# Side-chain replacements in a nanobody against a Rhodococcus DUF3263 protein

The starting design is a 125-residue nanobody modelled against a largely helical surface of a DUF3263 domain-containing protein from an unclassified Rhodococcus. All structures and effects on binding described here come from computation, with no experiment behind them.

Target sequence: MRNSTEDAMLLDFAAQWEPYGGPEASEIFLRFGIGRGEFRARVHRALIRTGAVDMDINVYRSLLRYATG

Starting nanobody: QVQLVESGGGSVQAGGSLRLSCAASGSTSSIISLGWFRQAPGKEREGVAALYVASGATYYADSVKGRFTVSLDNAKNTVYLQMNSLKPEDTALYYCAALARLRGTNSPRSSIVYWGQGTQVTVSA

Here is the predicted structure of the unmutated complex.
Amino acid sequence: MRNSTEDAMLLDFAAQWEPYGGPEASEIFLRFGIGRGEFRARVHRALIRTGAVDMDINVYRSLLRYATG
Amino acid sequence: QVQLVESGGGSVQAGGSLRLSCAASGSTSSIISLGWFRQAPGKEREGVAALYVASGATYYADSVKGRFTVSLDNAKNTVYLQMNSLKPEDTALYYCAALARLRGTNSPRSSIVYWGQGTQVTVSA
Repeated sequence: MRNSTEDAMLLDFAAQWEPYGGPEASEIFLRFGIGRGEFRARVHRALIRTGAVDMDINVYRSLLRYATG
Repeated sequence: QVQLVESGGGSVQAGGSLRLSCAASGSTSSIISLGWFRQAPGKEREGVAALYVASGATYYADSVKGRFTVSLDNAKNTVYLQMNSLKPEDTALYYCAALARLRGTNSPRSSIVYWGQGTQVTVSA
């Protein structure tokens, strides 16, 4: 499950910043080489693929709002 | 702690080239990636190029692809930005940045970004 490891890393990073309104664009670029918009799109796809498994439901909902909003 | 020192900025005519350097010192083994950002007057700071240290993978903003090349000399802990075919819209203050892991700390954050002071690049028509 190579993509499940990448999804977990992506979602863990997004969740770390959820209480602060999401990660800074500079860290997104340095970590993933992409802009904020593409990052949000990747978070959305990862949430759909994995669901709320091993994640607090309130964090999941907040990330979904971040990713789609 | 990581310290970053940029050099190589200056003035050049459109179509010219410049090479920026950024020497990293301190806890350099903690660095995950190194990159370049720029900020023109009245604009937001934007990512230009980045290099992931472990894999050597590189990333570029669309506006600089094919003209700029980021590279790393691991022995010197120095990241470079080769800028070719420069345009007036490339005029900006260029910052080196390092994403570093936080290890063995009580910080709730797993990583931090360190910044240099910036070096000015001016491209005249």

Numbering is sequential along each chain and follows no antibody scheme. The binder's framework F37 lies against target S26, F29 and L30, and its W115 against S26. In CDR1, S33 hydrogen-bonds to the backbone of target L30. In CDR2, A50 meets target F29 and Y59 meets target G33.

In CDR3, L99 and V113 cover target E27 and L30, with L99 also reaching R31. Binder R109 touches target W17 and forms a salt bridge with E27. Binder S110 hydrogen-bonds to target Q16, and S111 to target E27 and R31.

Each trial modifies the working design, the best so far, and is compared with it.

## Trial 1: S to F at position 33, L to D at position 99

These replacements are predicted to be damaging. The binder adopts a different pose, in which its F33 gives up the hydrogen bond to target L30 and lies against A25, S26 and F29. Binder D99 touches target F29 in place of the leucine's partners. A carboxylate probably suits this hydrophobic surface poorly, although either change could be responsible. The starting design is retained.

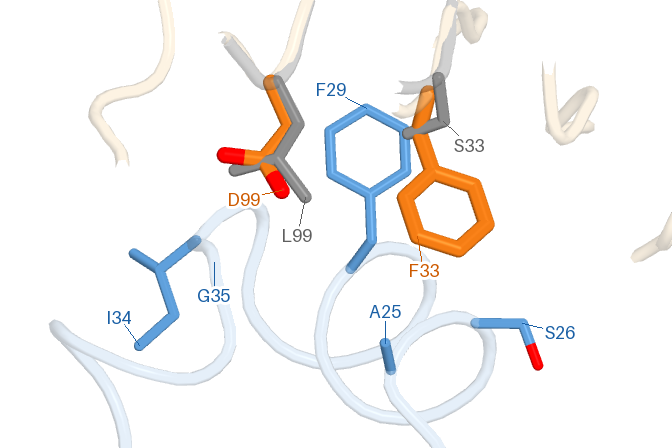
S to F at 33 and L to D at 99 near target A25, S26 and F29, with the old binder laid onto the new pose, old side chains gray, new ones orange and target residues blue. Each close-up shows one of several predicted models, with close polar atoms joined by dashes; a bond that most other predictions lack is treated as absent in the text.

## Trial 2: S to N at position 33, P to D at position 108, S to Q at position 111

The modelled interaction gets stronger. Binder N33 keeps the hydrogen bond to the target L30 backbone and also nestles against that residue, while D108, like the proline, has no lasting contact. Binder Q111 leaves target E27 and R31 to hydrogen-bond with Q16 and rest on W17. Binder A50 and Y59 gain target L30 and F32, respectively, whereas L99 loses E27 and R109 loses W17.

Glutamine's longer reach may help, but its contribution is not isolated. All three replacements enter the working design.

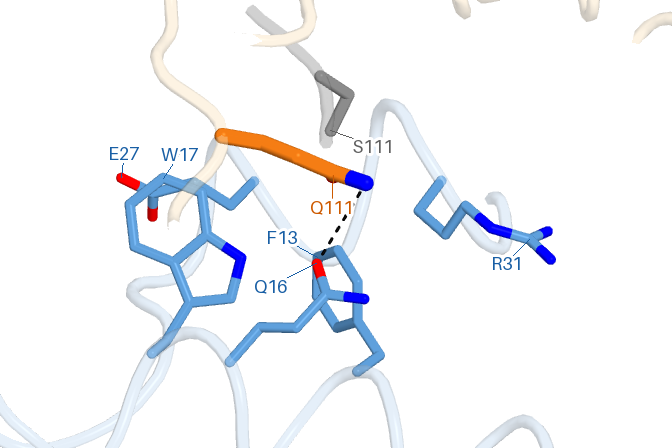
S to Q at 111, with target F13, Q16, W17, E27 and R31.

## Trial 3: I to N at position 32, A to I at position 57

This pair is predicted to be advantageous. Neither position touches the target consistently before or after, and binder Q111 loses its hydrogen bond to target Q16, so the contacts do not explain the gain. Both replacements are carried forward.

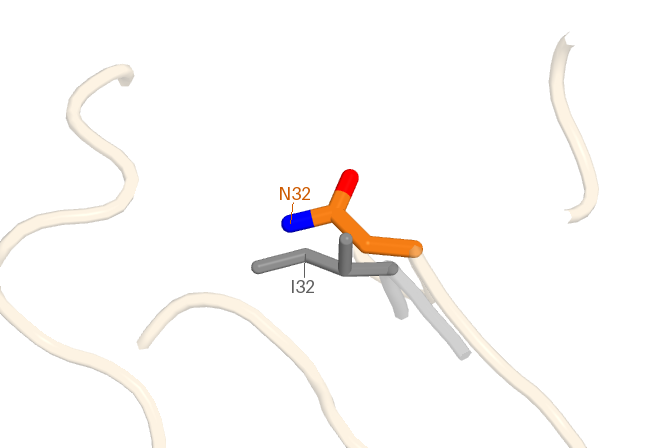
I to N at 32, with no target residue near enough to draw.

## Trial 4: N to S at position 33, T to S at position 105

The changes are predicted to be tolerated, leaving the interaction about level. Binder S33 matches the asparagine's hydrogen bond and close contact with target L30, suggesting that either small polar residue serves. Position 105 stays off the interface. Binder Y52 picks up target R31 and Q111 regains Q16, but neither replacement is kept.

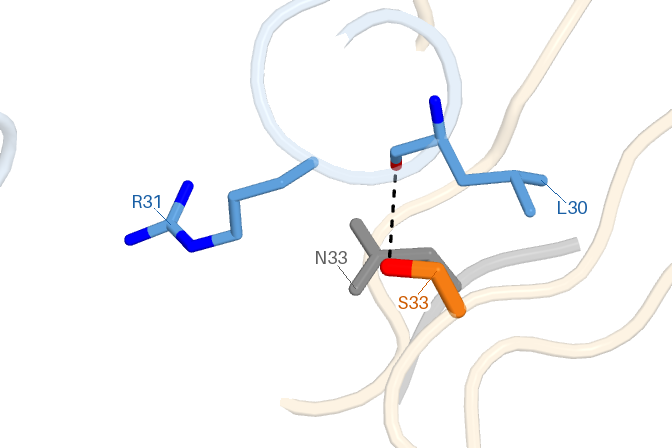
N to S at 33, beside target L30 and R31.

## Trial 5: Y to F at position 59, D to S at position 108

Here the modelled interaction gets weaker. Binder F59 preserves the tyrosine's contacts with target F32 and G33. In the working design the backbone of D108 now hydrogen-bonds to target Q16, a link S108 lacks. New hydrogen bonds from binder Y52 to target R31 do not compensate. The cost could lie in the missing hydroxyl or in the altered CDR3, and both replacements are dropped.

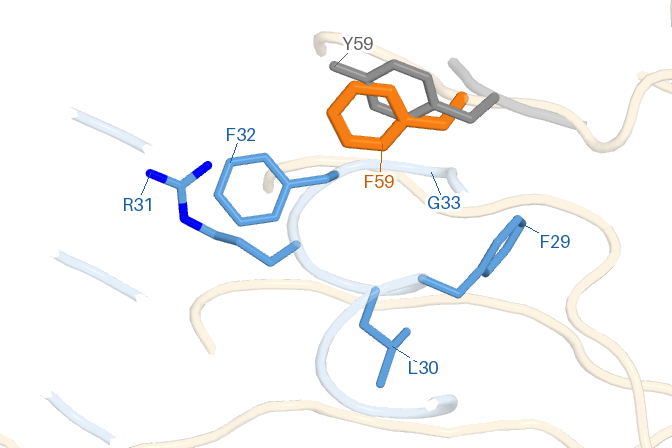
Y to F at 59, with target F29, L30, R31, F32 and G33.

## Trial 6: N to S at position 33, D to N at position 108

Predicted binding is essentially unchanged. Binder S33 again preserves the contacts with target L30, while N108 only grazes target Q16. Binder Y52 and Y59 engage target R31, and Q111 bonds to Q16. Neither the charge at 108 nor its backbone hydrogen bond therefore seems indispensable. The working design stands.

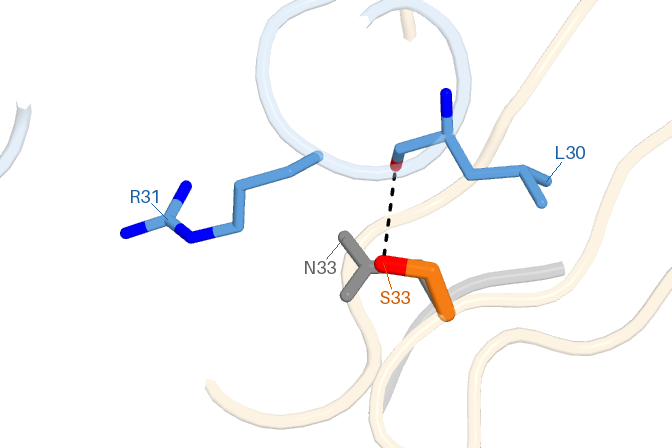
N to S at 33, next to target L30 and R31.

## Trial 7: L to A at position 34, G to I at position 35

These replacements are predicted to be severely damaging. Both original residues skim target L30, and the variant has no reliable placement from which to read contacts. Isoleucine may crowd a space that glycine leaves open, while removing a leucine that usually points into the nanobody core may loosen the fold. Both are discarded.

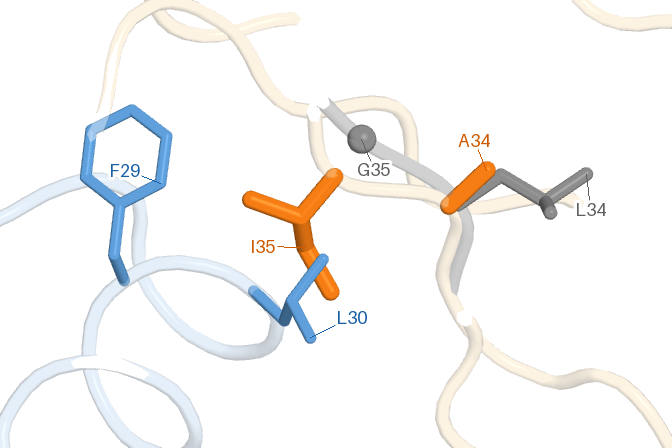
L to A at 34 and G to I at 35, laid onto the earlier design's pose near target F29 and L30.

## Trial 8: L to V at position 99, V to Y at position 113

The modelled interaction gets much weaker, and its geometry becomes uncertain. In the working design, binder L99 contacts target F13 and L30, and V113 contacts target E27 and L30. Shortening one side chain while enlarging the other plausibly spoils the fit around L30. Neither change is kept.

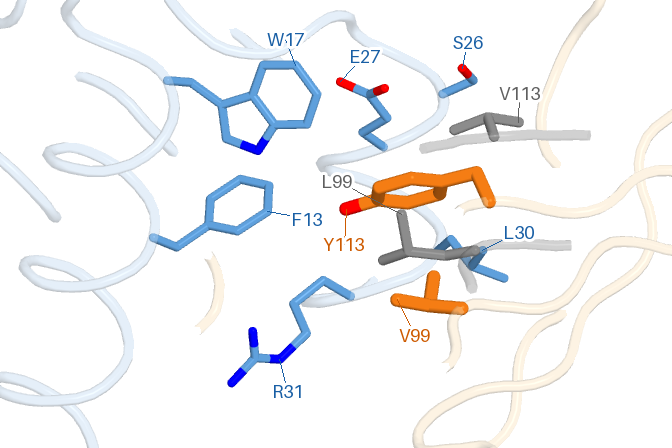
L to V at 99 and V to Y at 113, with target F13, W17, E27 and L30.

## Trial 9: Y to G at position 59, S to K at position 110

The pair is predicted to be damaging. Without the ring that covers target F32 and G33, binder G59 only brushes F29 and G33. K110 loses the serine's faint contact with target Q16, although binder L99 gains E27 and R31. Lost aromatic surface is a reasonable but unproven explanation, and the variant is set aside.

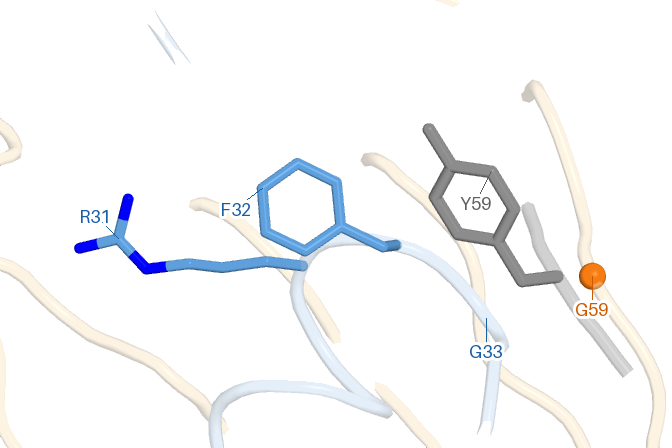
Y to G at 59, near target R31, F32 and G33.

## Trial 10: A to T at position 50, A to F at position 97, L to S at position 99

This combination is predicted to be highly damaging, with no dependable binding mode. All three original residues touch target L30, with A50 also meeting F29 and L99 meeting F13. Larger side chains at the alanines probably crowd the site, while serine removes hydrophobic cover. None is adopted.

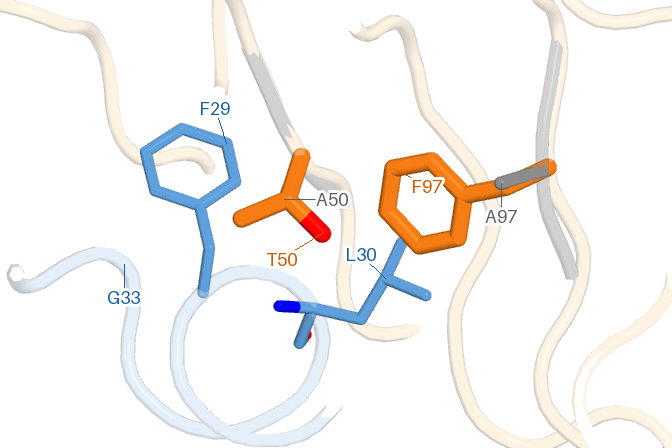
A to T at 50 and A to F at 97, laid onto the earlier design's pose beside target F29, L30 and G33.

## Trial 11: N to S at position 33, G to A at position 35

The modelled interaction gets far weaker. Binder A35 presses against target F29 and L30, the pose shifts, and binder A50 and A97 both lose L30. S33 retains only its hydrogen bond to the target backbone. Because that serine is tolerated in trials 4 and 6, the methyl group at 35 is the likely cause, apparently keeping L30 from settling in. The working design is unchanged.

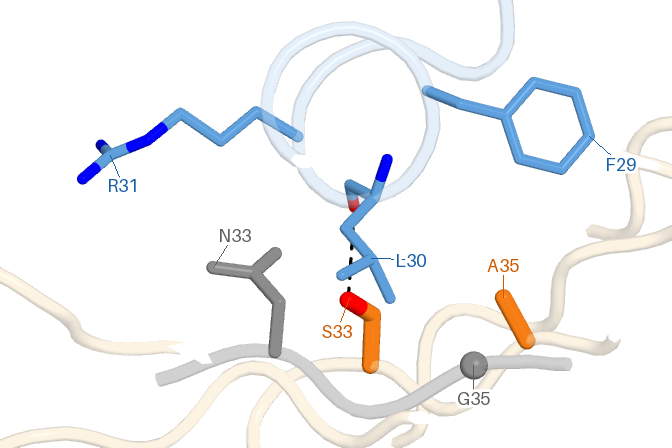
N to S at 33 and G to A at 35, with target F29, L30 and R31.

## Trial 12: Y to L at position 52, R to S at position 103

These changes are predicted to be advantageous. Binder L52 lightly touches target L30 and R31, where the tyrosine has no persistent contact, and position 103 remains off the interface. Binder L99 gains target W17 and Q111 recovers its hydrogen bond to Q16, while N33 loses its bond to the L30 backbone. The benefit may come indirectly from better seating of CDR3. Both replacements join the working design.

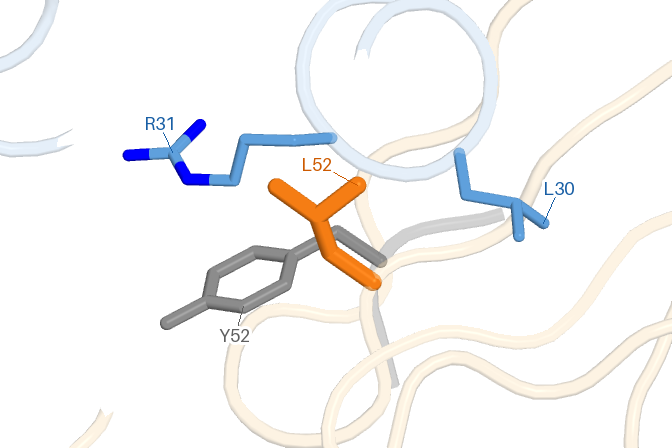
Y to L at 52, beside target L30 and R31.

## Trial 13: N to L at position 32, N to S at position 33, D to P at position 108

The modelled interaction gets weaker. Binder position 32 stays clear of the target, S33 restores the hydrogen bond to target L30, and L52 settles against R31. P108 trades a glancing contact with target Q16 for packing and a backbone hydrogen bond with Y20, which binder R109 also touches.

Meanwhile R109 loses the working design's salt bridge to target D12, and L99 loses target F13 and W17. Proline may redirect CDR3 away from these partners, though it is not tested alone. The changes are dropped.

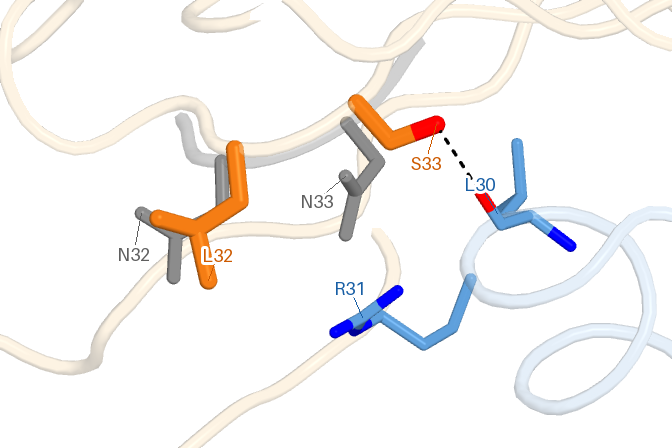
N to L at 32 and N to S at 33, with target L30 and R31.

## Trial 14: A to Y at position 50, L to I at position 52

This pair is predicted to be strongly damaging, and the binder cannot be placed with confidence. Binder A50 sits against target F29 and L30, where a tyrosine probably has too little room. Isoleucine's branching at the edge of the site, near target L30 and R31, could also contribute. Neither is retained.

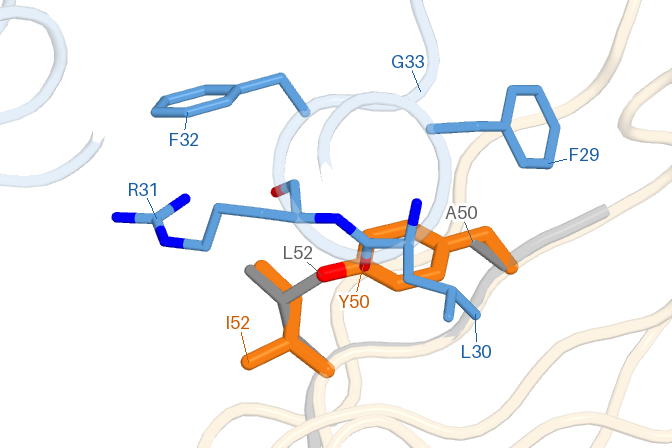
A to Y at 50 and L to I at 52, laid onto the earlier design's pose near target F29, L30 and R31.

## Trial 15: N to S at position 33, T to S at position 105

On the present working design, these replacements are predicted to be tolerated. Binder S33 adds a hydrogen bond to the target L30 backbone, L52 meets target R31 more fully, and position 105 remains out of contact. The extra contacts bring no clear gain, so the design stays as it is.

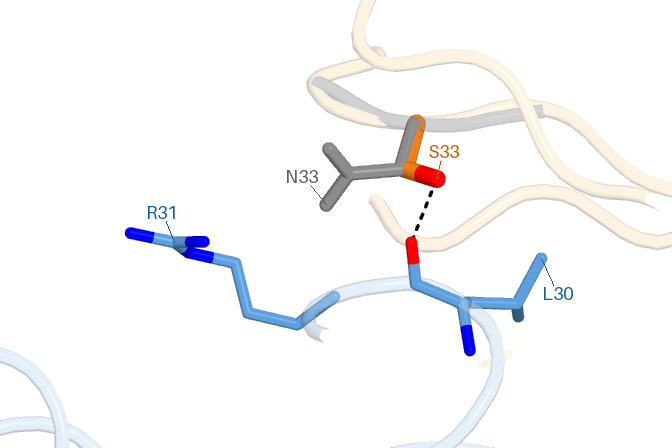
N to S at 33, alongside target L30 and R31.

## Trial 16: A to Y at position 98, Q to Y at position 111

The modelled interaction gets markedly weaker. Binder Y98 loses the alanine's slight contact with target L30, and Y111 abandons target Q16 and W17 for F13. Binder L99 loses F13 and W17, and R109 loses target D12, although N33 regains its hydrogen bond. One or both rings probably displace CDR3, and the variant is discarded.

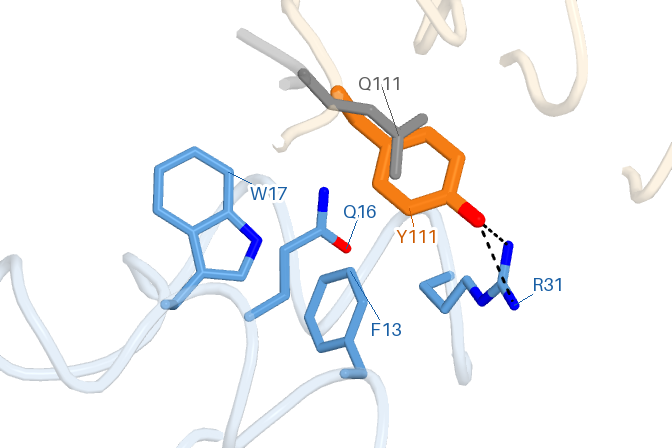
Q to Y at 111, with target F13, Q16, W17 and R31.

## Trial 17: N to L at position 32, A to R at position 54, Q to T at position 111

Together these are predicted to be damaging. Binder positions 32 and 54 have no lasting contacts in either form. T111 exchanges target Q16 and W17 for hydrogen bonds to E27 and R31, as the starting serine had, and L99 also returns to those residues. Binder N33, A50 and A97 lose their packing around target L30, though N33 bonds to its backbone. A short side chain at 111 may favor the earlier arrangement, but the effects are not separated. None is kept.

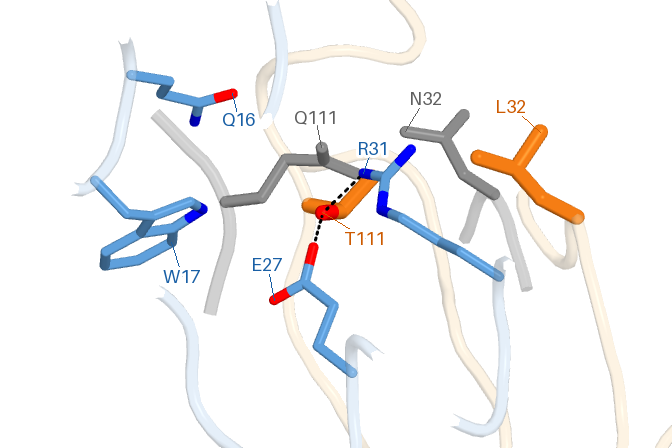
N to L at 32 and Q to T at 111, with target Q16, W17, E27 and R31.

## Final design

The best design is the one from trial 12, carrying N32, N33, L52, I57, S103, D108 and Q111. Its interface is modelled with confidence, and its predicted interaction is far stronger than that of the starting design.

Final nanobody: QVQLVESGGGSVQAGGSLRLSCAASGSTSSINNLGWFRQAPGKEREGVAALLVASGITYYADSVKGRFTVSLDNAKNTVYLQMNSLKPEDTALYYCAALARLSGTNSDRSQIVYWGQGTQVTVSA

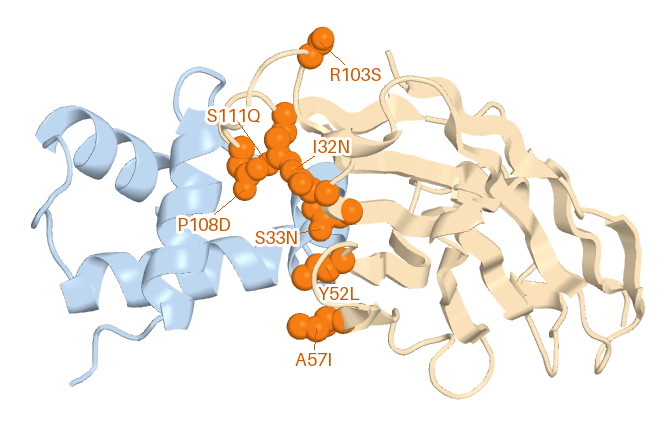
The final complex, with the target pale blue, the binder pale orange and side chains that differ from the start as orange spheres.

## What the target wants from a binder

The predictions favor a close, mostly hydrophobic enclosure for target F29 and L30, built from binder F37, A50, A97, L99 and V113, with W115 against target S26. Glycine at binder position 35 appears necessary to leave room, and alanine is favored at 50, 97 and 98. Position 33 accepts asparagine or serine, and tyrosine at 59 covers target F32 and G33.

In CDR3, the favored arrangement has leucine at 99 reaching target F13 and W17, glutamine at 111 engaging Q16 and W17, and arginine at 109 pairing with D12. Binder N32, L52, I57 and S103 accompany predicted gains without a clear direct role.

The predictions argue against added bulk around target L30, smaller or charged residues at binder position 99, and changes that draw CDR3 away from target D12, F13 and W17. Because every trial combines replacements, these preferences for individual positions remain inferences.